# Fitting a nanobody to a nuclear transport factor 2 family protein

How do you cover a surface that is both oily and charged? This site on a nuclear transport factor 2 family protein from a Chloroflexota bacterium mixes aromatic side chains with acidic and basic ones. A binder must shield the former from water without leaving the latter buried and unpartnered.

Target sequence: MPTDEELITSVVRDYYEGWYDADTDRMERALHADLVKRSSARDQGATLSFITKQQMVEYTGKGEGKEDGADRALDIDIQDLSGSIASVTVRTPVYDEYLHLVRTPDGWKIANALFRPLRTG

Starting nanobody (VHH): QVQLQESGGGLVQAGGSLRLSCAASGNIANLPSMGWYRQAPGKERELVASIFFTGKLKYADSVKGRFTISRDNAKNTVYLQMNSLKPEDTAVYYCAAIAPSSSVTFEDDIEDIDYWGQGTQVTVSS

Predicted complex (target, then binder):
């Protein structure tokens, strides 16, 4: 039987690899319906973006996240696991992201995401 | 609602530069993407440059290396710096934006774009 850590890592891989590959099925299953995703990129945190699960799935299918080669590298670090919730840090060449996951009847899902892009362009 | 106002168009000799500005007002806090289109006489409107909420920039092949899109969030303004202008760049330039709740991107049909400015004329003489 897979551990919770293995299951959480698999969900985070679905999220990132789904984004990179334009794979809407992987993105769909990784995200909680009530996802809150934010970014501080626009004005150093003075305002935060807000992106829904529906937007992420549709942007994924349109290829907005596609990356090749070394830019696909993922460093996934589970910071804490407390029963039915988890905190995960992801580092890539393109993004730094902090995630909160929740265990649901349908498996682990990403409930919160806060990211910043590392590049423009 | 979002309102877009372009400025900075005009007449310039080939090889010259212009900087277009697009001031956004209204509910601008979470615009997923903004960009510039252009329409030359007798041609279809085409994407010139865009900036996405991830910071990703896109450019038409015909303008790469010559045009730069940028965003000044403090002024709610998007810029298009146009260098090394050619007569073929002569067009009306339109600012465009995607609504905060929309899943539309600049890869979608032009009819799906949520907000347009009124356009600013750029004329490049030989």
């Amino acid at each position: 039987m897979p551990t919770d850590e293995e299951l959480i890592t698999s969900v985070v891989r679905d999220y990132y690899e789904g984004w990179y590959d334009a794979d809407t099925d992987r993105m769909e299953r990784a995200l909680h319906a009530d996802l809150v995703k934010r970014s501080s990129a626009r004005d150093q945190g003075a305002t935060l973006s807000f992106i829904t699960k529906q937007q992420m799935v549709e942007y994924t299918g349109k290829g907005e996240g596609k990356e090749d080669g070394a830019d696909r590298a993922l460093d996934i670090d589970i910071q804490d696991l407390s029963g039915s919730i988890a905190s995960v840090t992801v580092r890539t060449p393109v993004y730094d992201e902090y995630l909160h996951l929740v265990r649901t009847p349908d498996g682990w899902k990403i409930a919160n995401a806060l990211f910043r892009p590392l590049r423009t362009g | 609602q979002v309102q877009l106002q372009e400025s900075g168009g005009g007449l310039v000799q080939a090889g010259g530069s212009l900087r277009l500005s697009c001031a956004a007002s209204g509910n601008i806090a979470n615009l997923p993407s903004m960009g510039w289109y252009r329409q030359a006489p007798g041609k279809e409107r085409e994407l010139v440059a865009s900036i996405f909420f991830t910071g990703k920039l896109k450019y038409a092949d015909s303008v790469k290396g010559r045009f730069t899109i940028s965003r000044d969030n403090a002024k709610n303004t998007v810029y298009l710096q146009m260098n090394s202008l050619k007569p073929e760049d002569t067009a009306v330039y339109y600012c465009a934006a995607i609504a905060p709740s929309s899943s539309v991107t600049f890869e979608d049909d032009i009819e799906d774009i949520d907000y347009w400015g009124q356009g600013t004329q750029v004329t490049v003489s030989s």

Every structure and binding outcome here is computed, not measured. Numbering runs sequentially along each chain, without an antibody scheme. Mutations are made in the nanobody, each time on the best design so far, called the parent sequence.

## 1. I28W

Computed binding is essentially unchanged by I28W in CDR1, and the parent sequence stays. The isoleucine's backbone hydrogen-bonds to target R42, whereas tryptophan finds no lasting partner. Binder N30 also loses target F50, but binder A29 gains packing against target T47, perhaps compensating.

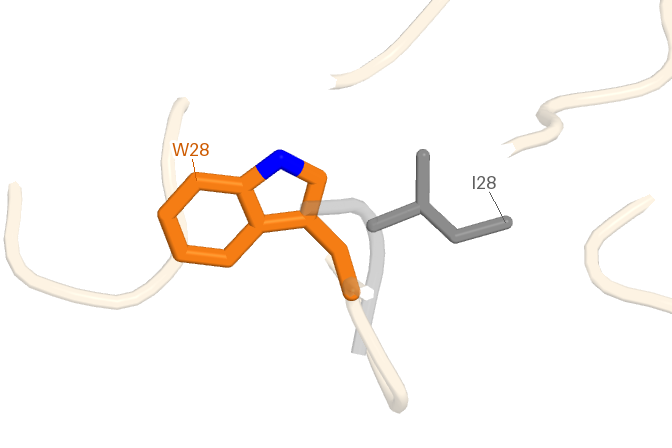
I28W, with the old side chain gray and the new one orange; target residues, blue in close-ups, are too distant to appear. Dashes in these pictures mark polar contacts in a single prediction; the discussion ignores those that don't recur across predictions.

## 2. G55F and S101V

Computed binding goes down sharply with G55F in CDR2 and S101V in CDR3. Originally, glycine grazes target R119, T120 and G121, and serine grazes target Q55. The mutant cannot be placed reliably. Added bulk may be responsible, but neither mutation can be singled out.

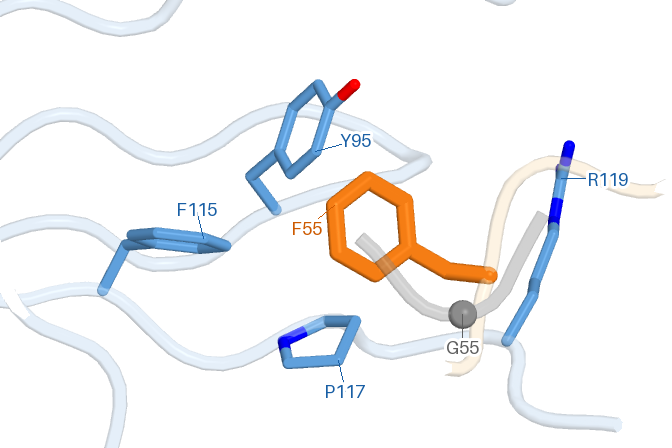
G55F beside target Y95, F115, P117 and R119.

## 3. N30R and S103T

N30R in CDR1 with S103T in CDR3 is predicted to be helpful, and both enter the parent sequence. Binder position 30 trades target S49 and F50 for packing against T47 and a hydrogen bond to the L48 backbone.

Threonine loses serine's hydrogen bond to target E58 but keeps the backbone bond to K62 and extends its packing from E58 to Q54 and Q55. Its extra methyl may suit this helix, though the credit belongs to the pair.

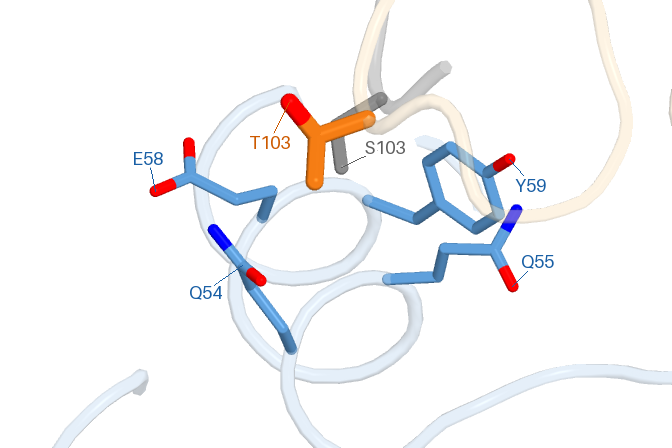
S103T beside target Q54, Q55, E58 and Y59.

## 4. F52D

F52D in CDR2 is predicted to be very harmful. Phenylalanine lies against target Y59 and E64, while the mutant has no dependable binding arrangement. Aspartate probably sacrifices aromatic packing and brings a negative charge toward the glutamate.

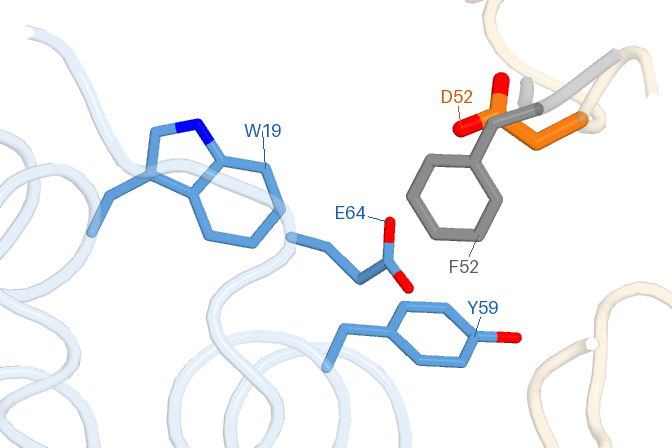
F52D overlaid on the parent's pose, with target W19, Y59 and E64.

## 5. T54M

With T54M in CDR2, computed binding goes down. Threonine rests against target Y95; methionine instead reaches W19, M56 and F115. Binder K56 gains a salt bridge to target E67, while binder L57 loses target G121. The longer side chain may shift the loop unfavorably.

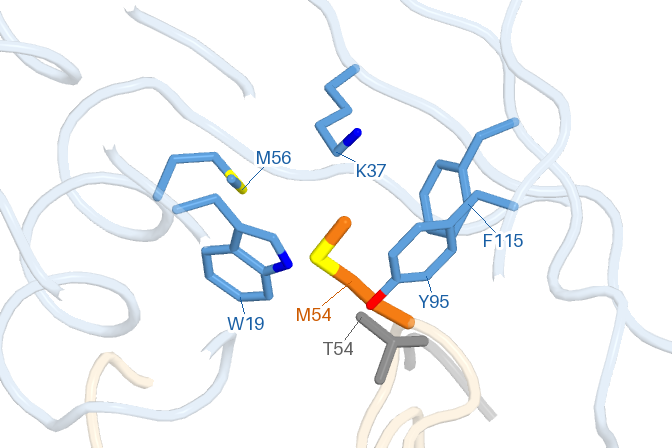
T54M among target W19, K37, M56, Y95 and F115.

## 6. V104K

V104K in CDR3 is predicted to be harmful. Both side chains only brush target Y59 and K62, but binder T105 loses its packing against K62. A positive charge near that lysine may unsettle the loop.

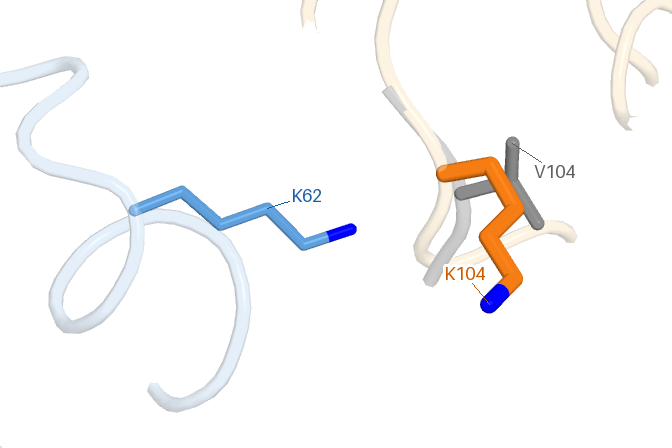
V104K beside target K62.

## 7. F53M and K58N

Together, F53M and K58N in CDR2 send computed binding far down. In the parent sequence, the phenylalanine nestles against target I51, Y59 and F115, and the lysine forms a salt bridge with target E64. No trustworthy complex emerges for the mutant, which could reflect losing the ring, the charge or both.

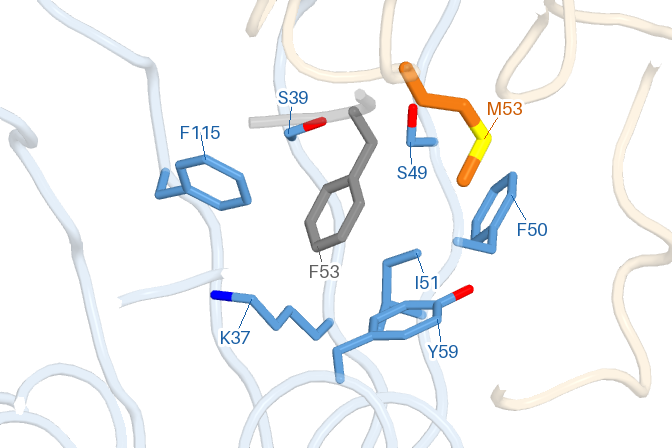
F53M overlaid on the parent's pose, with target K37, S39, S49, F50, I51, Y59 and F115.

## 8. T103W

Computed binding drops steeply with T103W in CDR3. Threonine fits against target Q54, Q55 and E58, with its backbone bonded to K62, whereas the mutant's placement is uncertain. A spot that accepts serine and threonine probably lacks room for tryptophan.

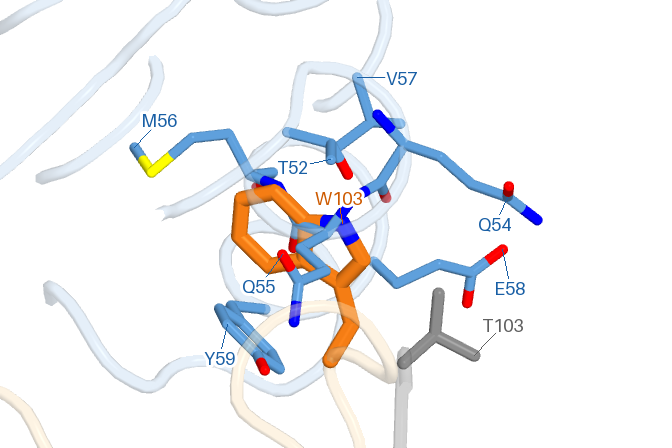
T103W overlaid on the parent's pose, with target residues including Q54, Q55, E58 and Y59.

## 9. A29H

A29H in CDR1 is predicted to be strongly harmful. Alanine lightly touches target T47, and histidine makes no persistent contact. So small a loss does not explain so large an effect.

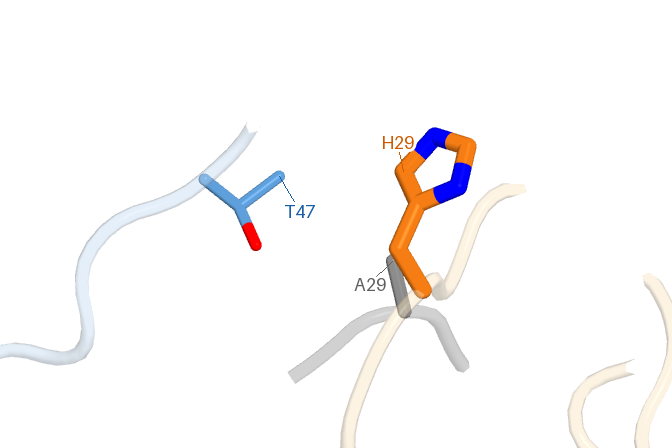
A29H near target T47, with the old binder overlaid on the new pose.

## 10. S33A

Computed binding goes up with S33A in CDR1, which joins the parent sequence. Neither residue consistently touches the target, so contacts offer no explanation. Removing the hydroxyl might influence how the binder's own loops settle.

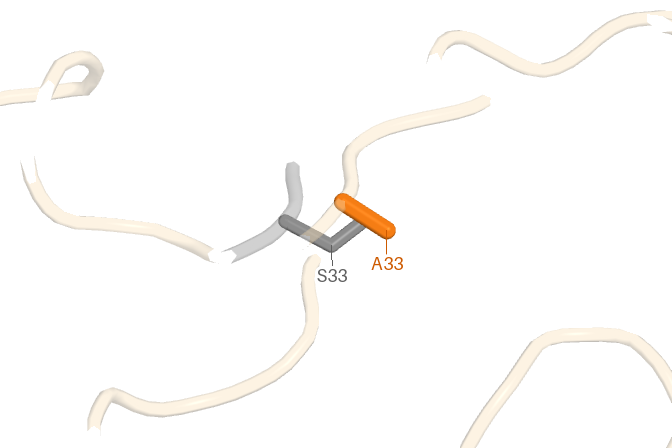
S33A, with no target residue near enough to show.

## 11. R30H

R30H in CDR1 is predicted to be harmless but no improvement, so arginine stays. By now arginine simply packs against target T47, while histidine skims T47 and L48. That packing apparently contributes little.

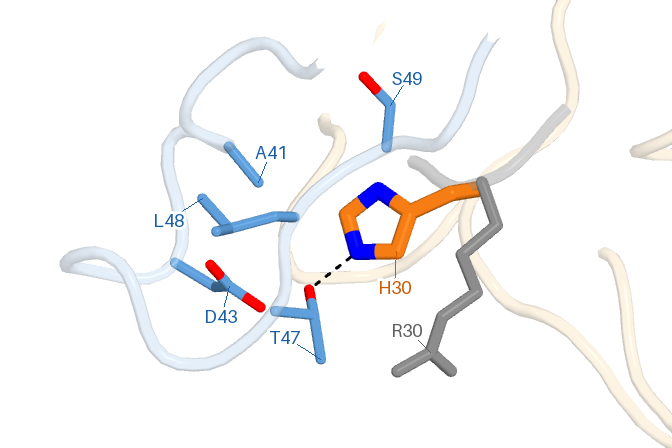
R30H beside target A41, D43, T47, L48 and S49.

## 12. T54Y

T54Y in CDR2 takes computed binding sharply down. Threonine now contacts target W19 and Y95. Tyrosine keeps both and adds F115, but binder T105 loses its hydrogen bond to target E64. As with methionine, a larger residue seems to gain local contact at the expense of fit elsewhere.

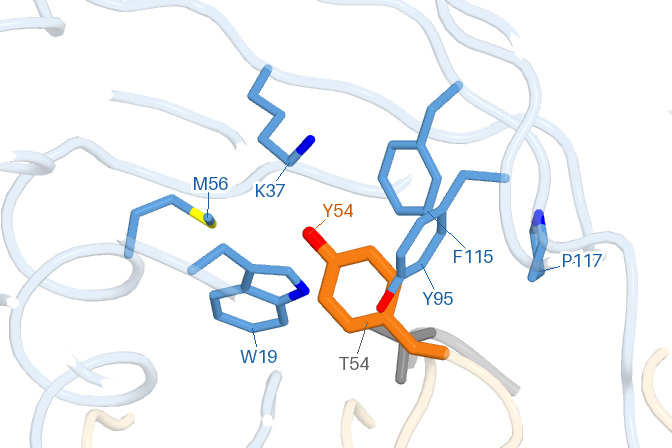
T54Y among target W19, K37, M56, Y95, F115 and P117.

## 13. L57K and T105N

Combining L57K in CDR2 with T105N in CDR3 is predicted to be very harmful. Leucine leans on target G121, while threonine packs against target Y59, K62 and E64 and hydrogen-bonds to E64. The mutant finds no convincing position. Both replacements are more polar and may disturb packing, but their effects cannot be separated.

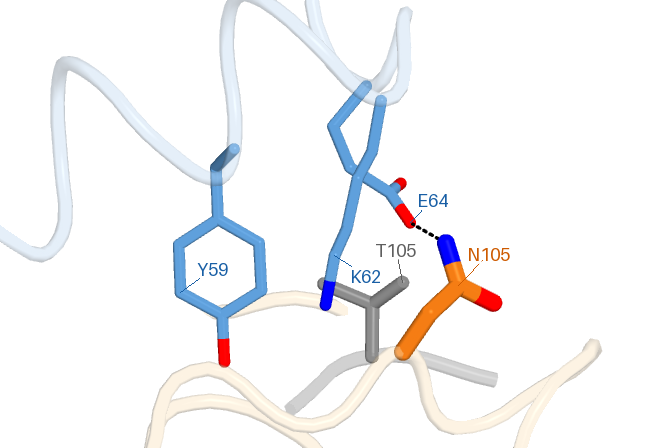
T105N beside target Y59, K62 and E64.

## 14. T105D

Computed binding goes down with T105D. Aspartate still touches target Y59 and E64 but loses threonine's K62 packing and E64 hydrogen bond, and probably repels that glutamate.

Elsewhere, binder K56 loses its bond to the target K66 backbone. Binder L57 and V104 gain contacts with target T120 and Y59, respectively, and binder E107 no longer sits close to target E64, but these changes apparently fail to compensate.

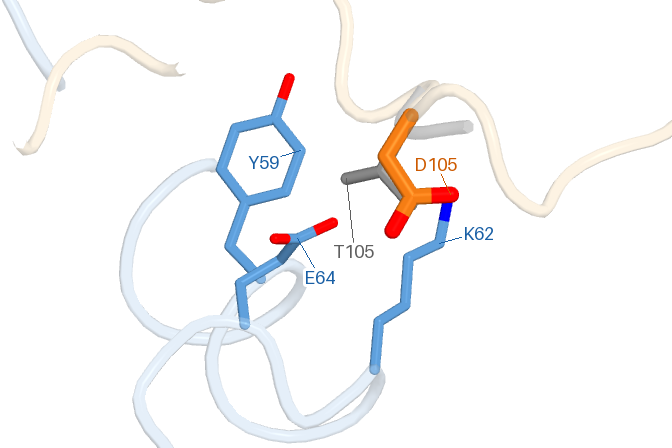
T105D beside target Y59, K62 and E64.

## 15. S102P and E107D

The CDR3 pair S102P and E107D is predicted to be severely harmful. Serine's backbone hydrogen-bonds to target Q55 and Y59, and the glutamate sits near the like-charged target E64. The mutant yields no reliable complex. Proline restricts the backbone and removes its amide hydrogen, while aspartate retains the negative charge; either mutation could be responsible.

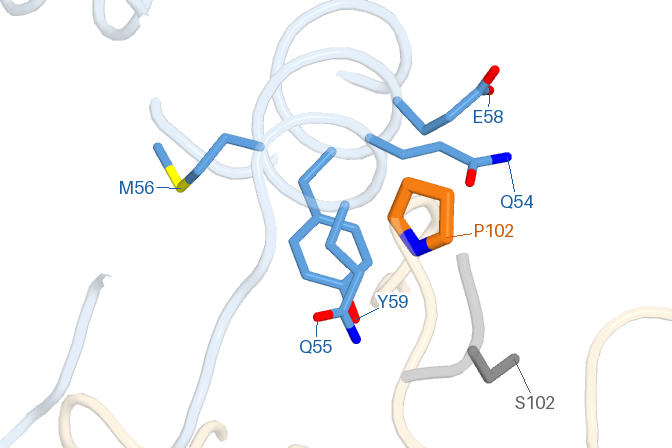
S102P overlaid on the parent's pose, with target Q54, Q55, M56, E58 and Y59.

## 16. P32L and P100L

With P32L in CDR1 and P100L in CDR3, computed binding goes far down. Binder position 32 still meets target Y59. Position 100, previously just grazing target Q55, gains a backbone bond to it and packing against target S49 and F50. These contacts do not explain the decline, though losing proline's rigidity might.

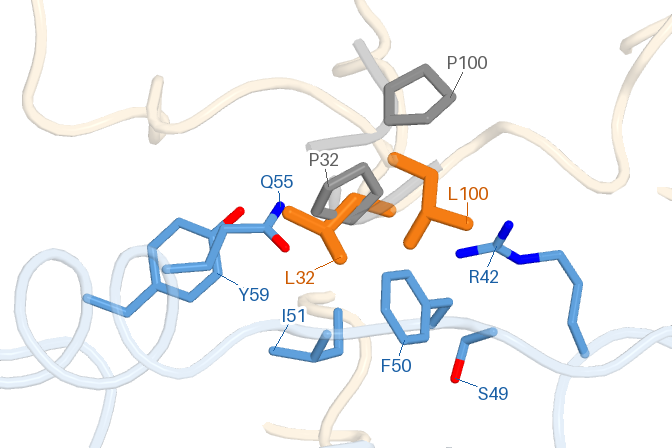
P32L and P100L with target R42, S49, F50, I51, Q55 and Y59.

## 17. E107K

E107K in CDR3 is predicted to be helpful and is kept. Glutamate puts a negative charge near target E64. Lysine instead packs against E64 and hydrogen-bonds to the backbone of target K62 and G63. The reversal probably relieves repulsion while supplying a donor for backbone carbonyls.

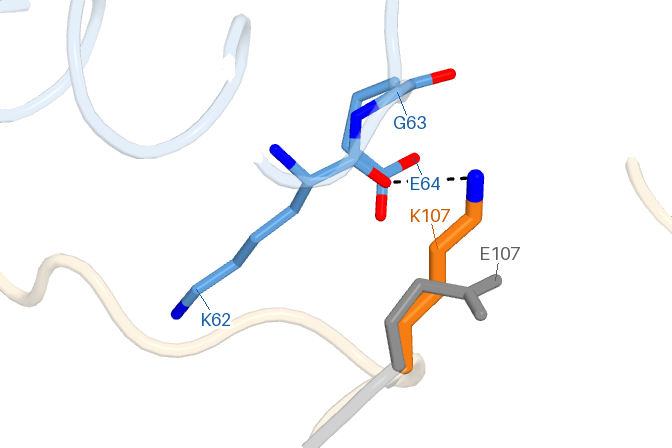
E107K beside target K62, G63 and E64.

## The resulting design

The best design carries N30R, S33A, S103T and E107K. Its computed binding is far better than the starting nanobody's, and its interface is confidently predicted.

Final sequence: QVQLQESGGGLVQAGGSLRLSCAASGNIARLPAMGWYRQAPGKERELVASIFFTGKLKYADSVKGRFTISRDNAKNTVYLQMNSLKPEDTAVYYCAAIAPSSTVTFKDDIEDIDYWGQGTQVTVSS

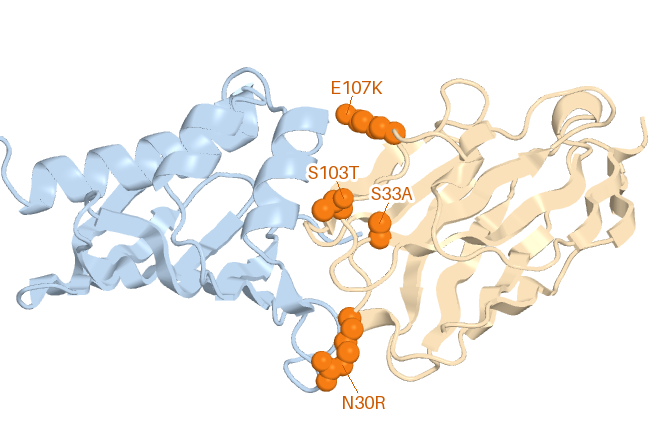
The final complex, with the target pale blue, the binder pale orange and side chains that differ from the start as orange spheres.

## What this target wants from a binder

The predictions favor an aromatic center. Binder F52 and F53, joined by P32, gather around target Y59, with F53 also reaching target I51 and F115. Beside them, binder position 54 does best with compact threonine against target W19 and Y95.

In CDR3, they favor small polar residues followed by complementary charges. Binder S102 bonds through its backbone to target Q55 and Y59, binder T103 lies along the target helix, and binder T105 hydrogen-bonds to target E64. Binder K107 sits against that same glutamate, while binder D108 forms a salt bridge with target K62. In CDR1, alanine is preferred at binder positions 29 and 33, while 28 and 30 appear more tolerant.

The predictions argue against bulk at binder positions 29, 54 and 103, negative charge near target E64 from binder positions 52, 105 or 107, and lysine at binder position 104. They also disfavor replacing binder P32 and P100 together with leucine, even though it adds contacts.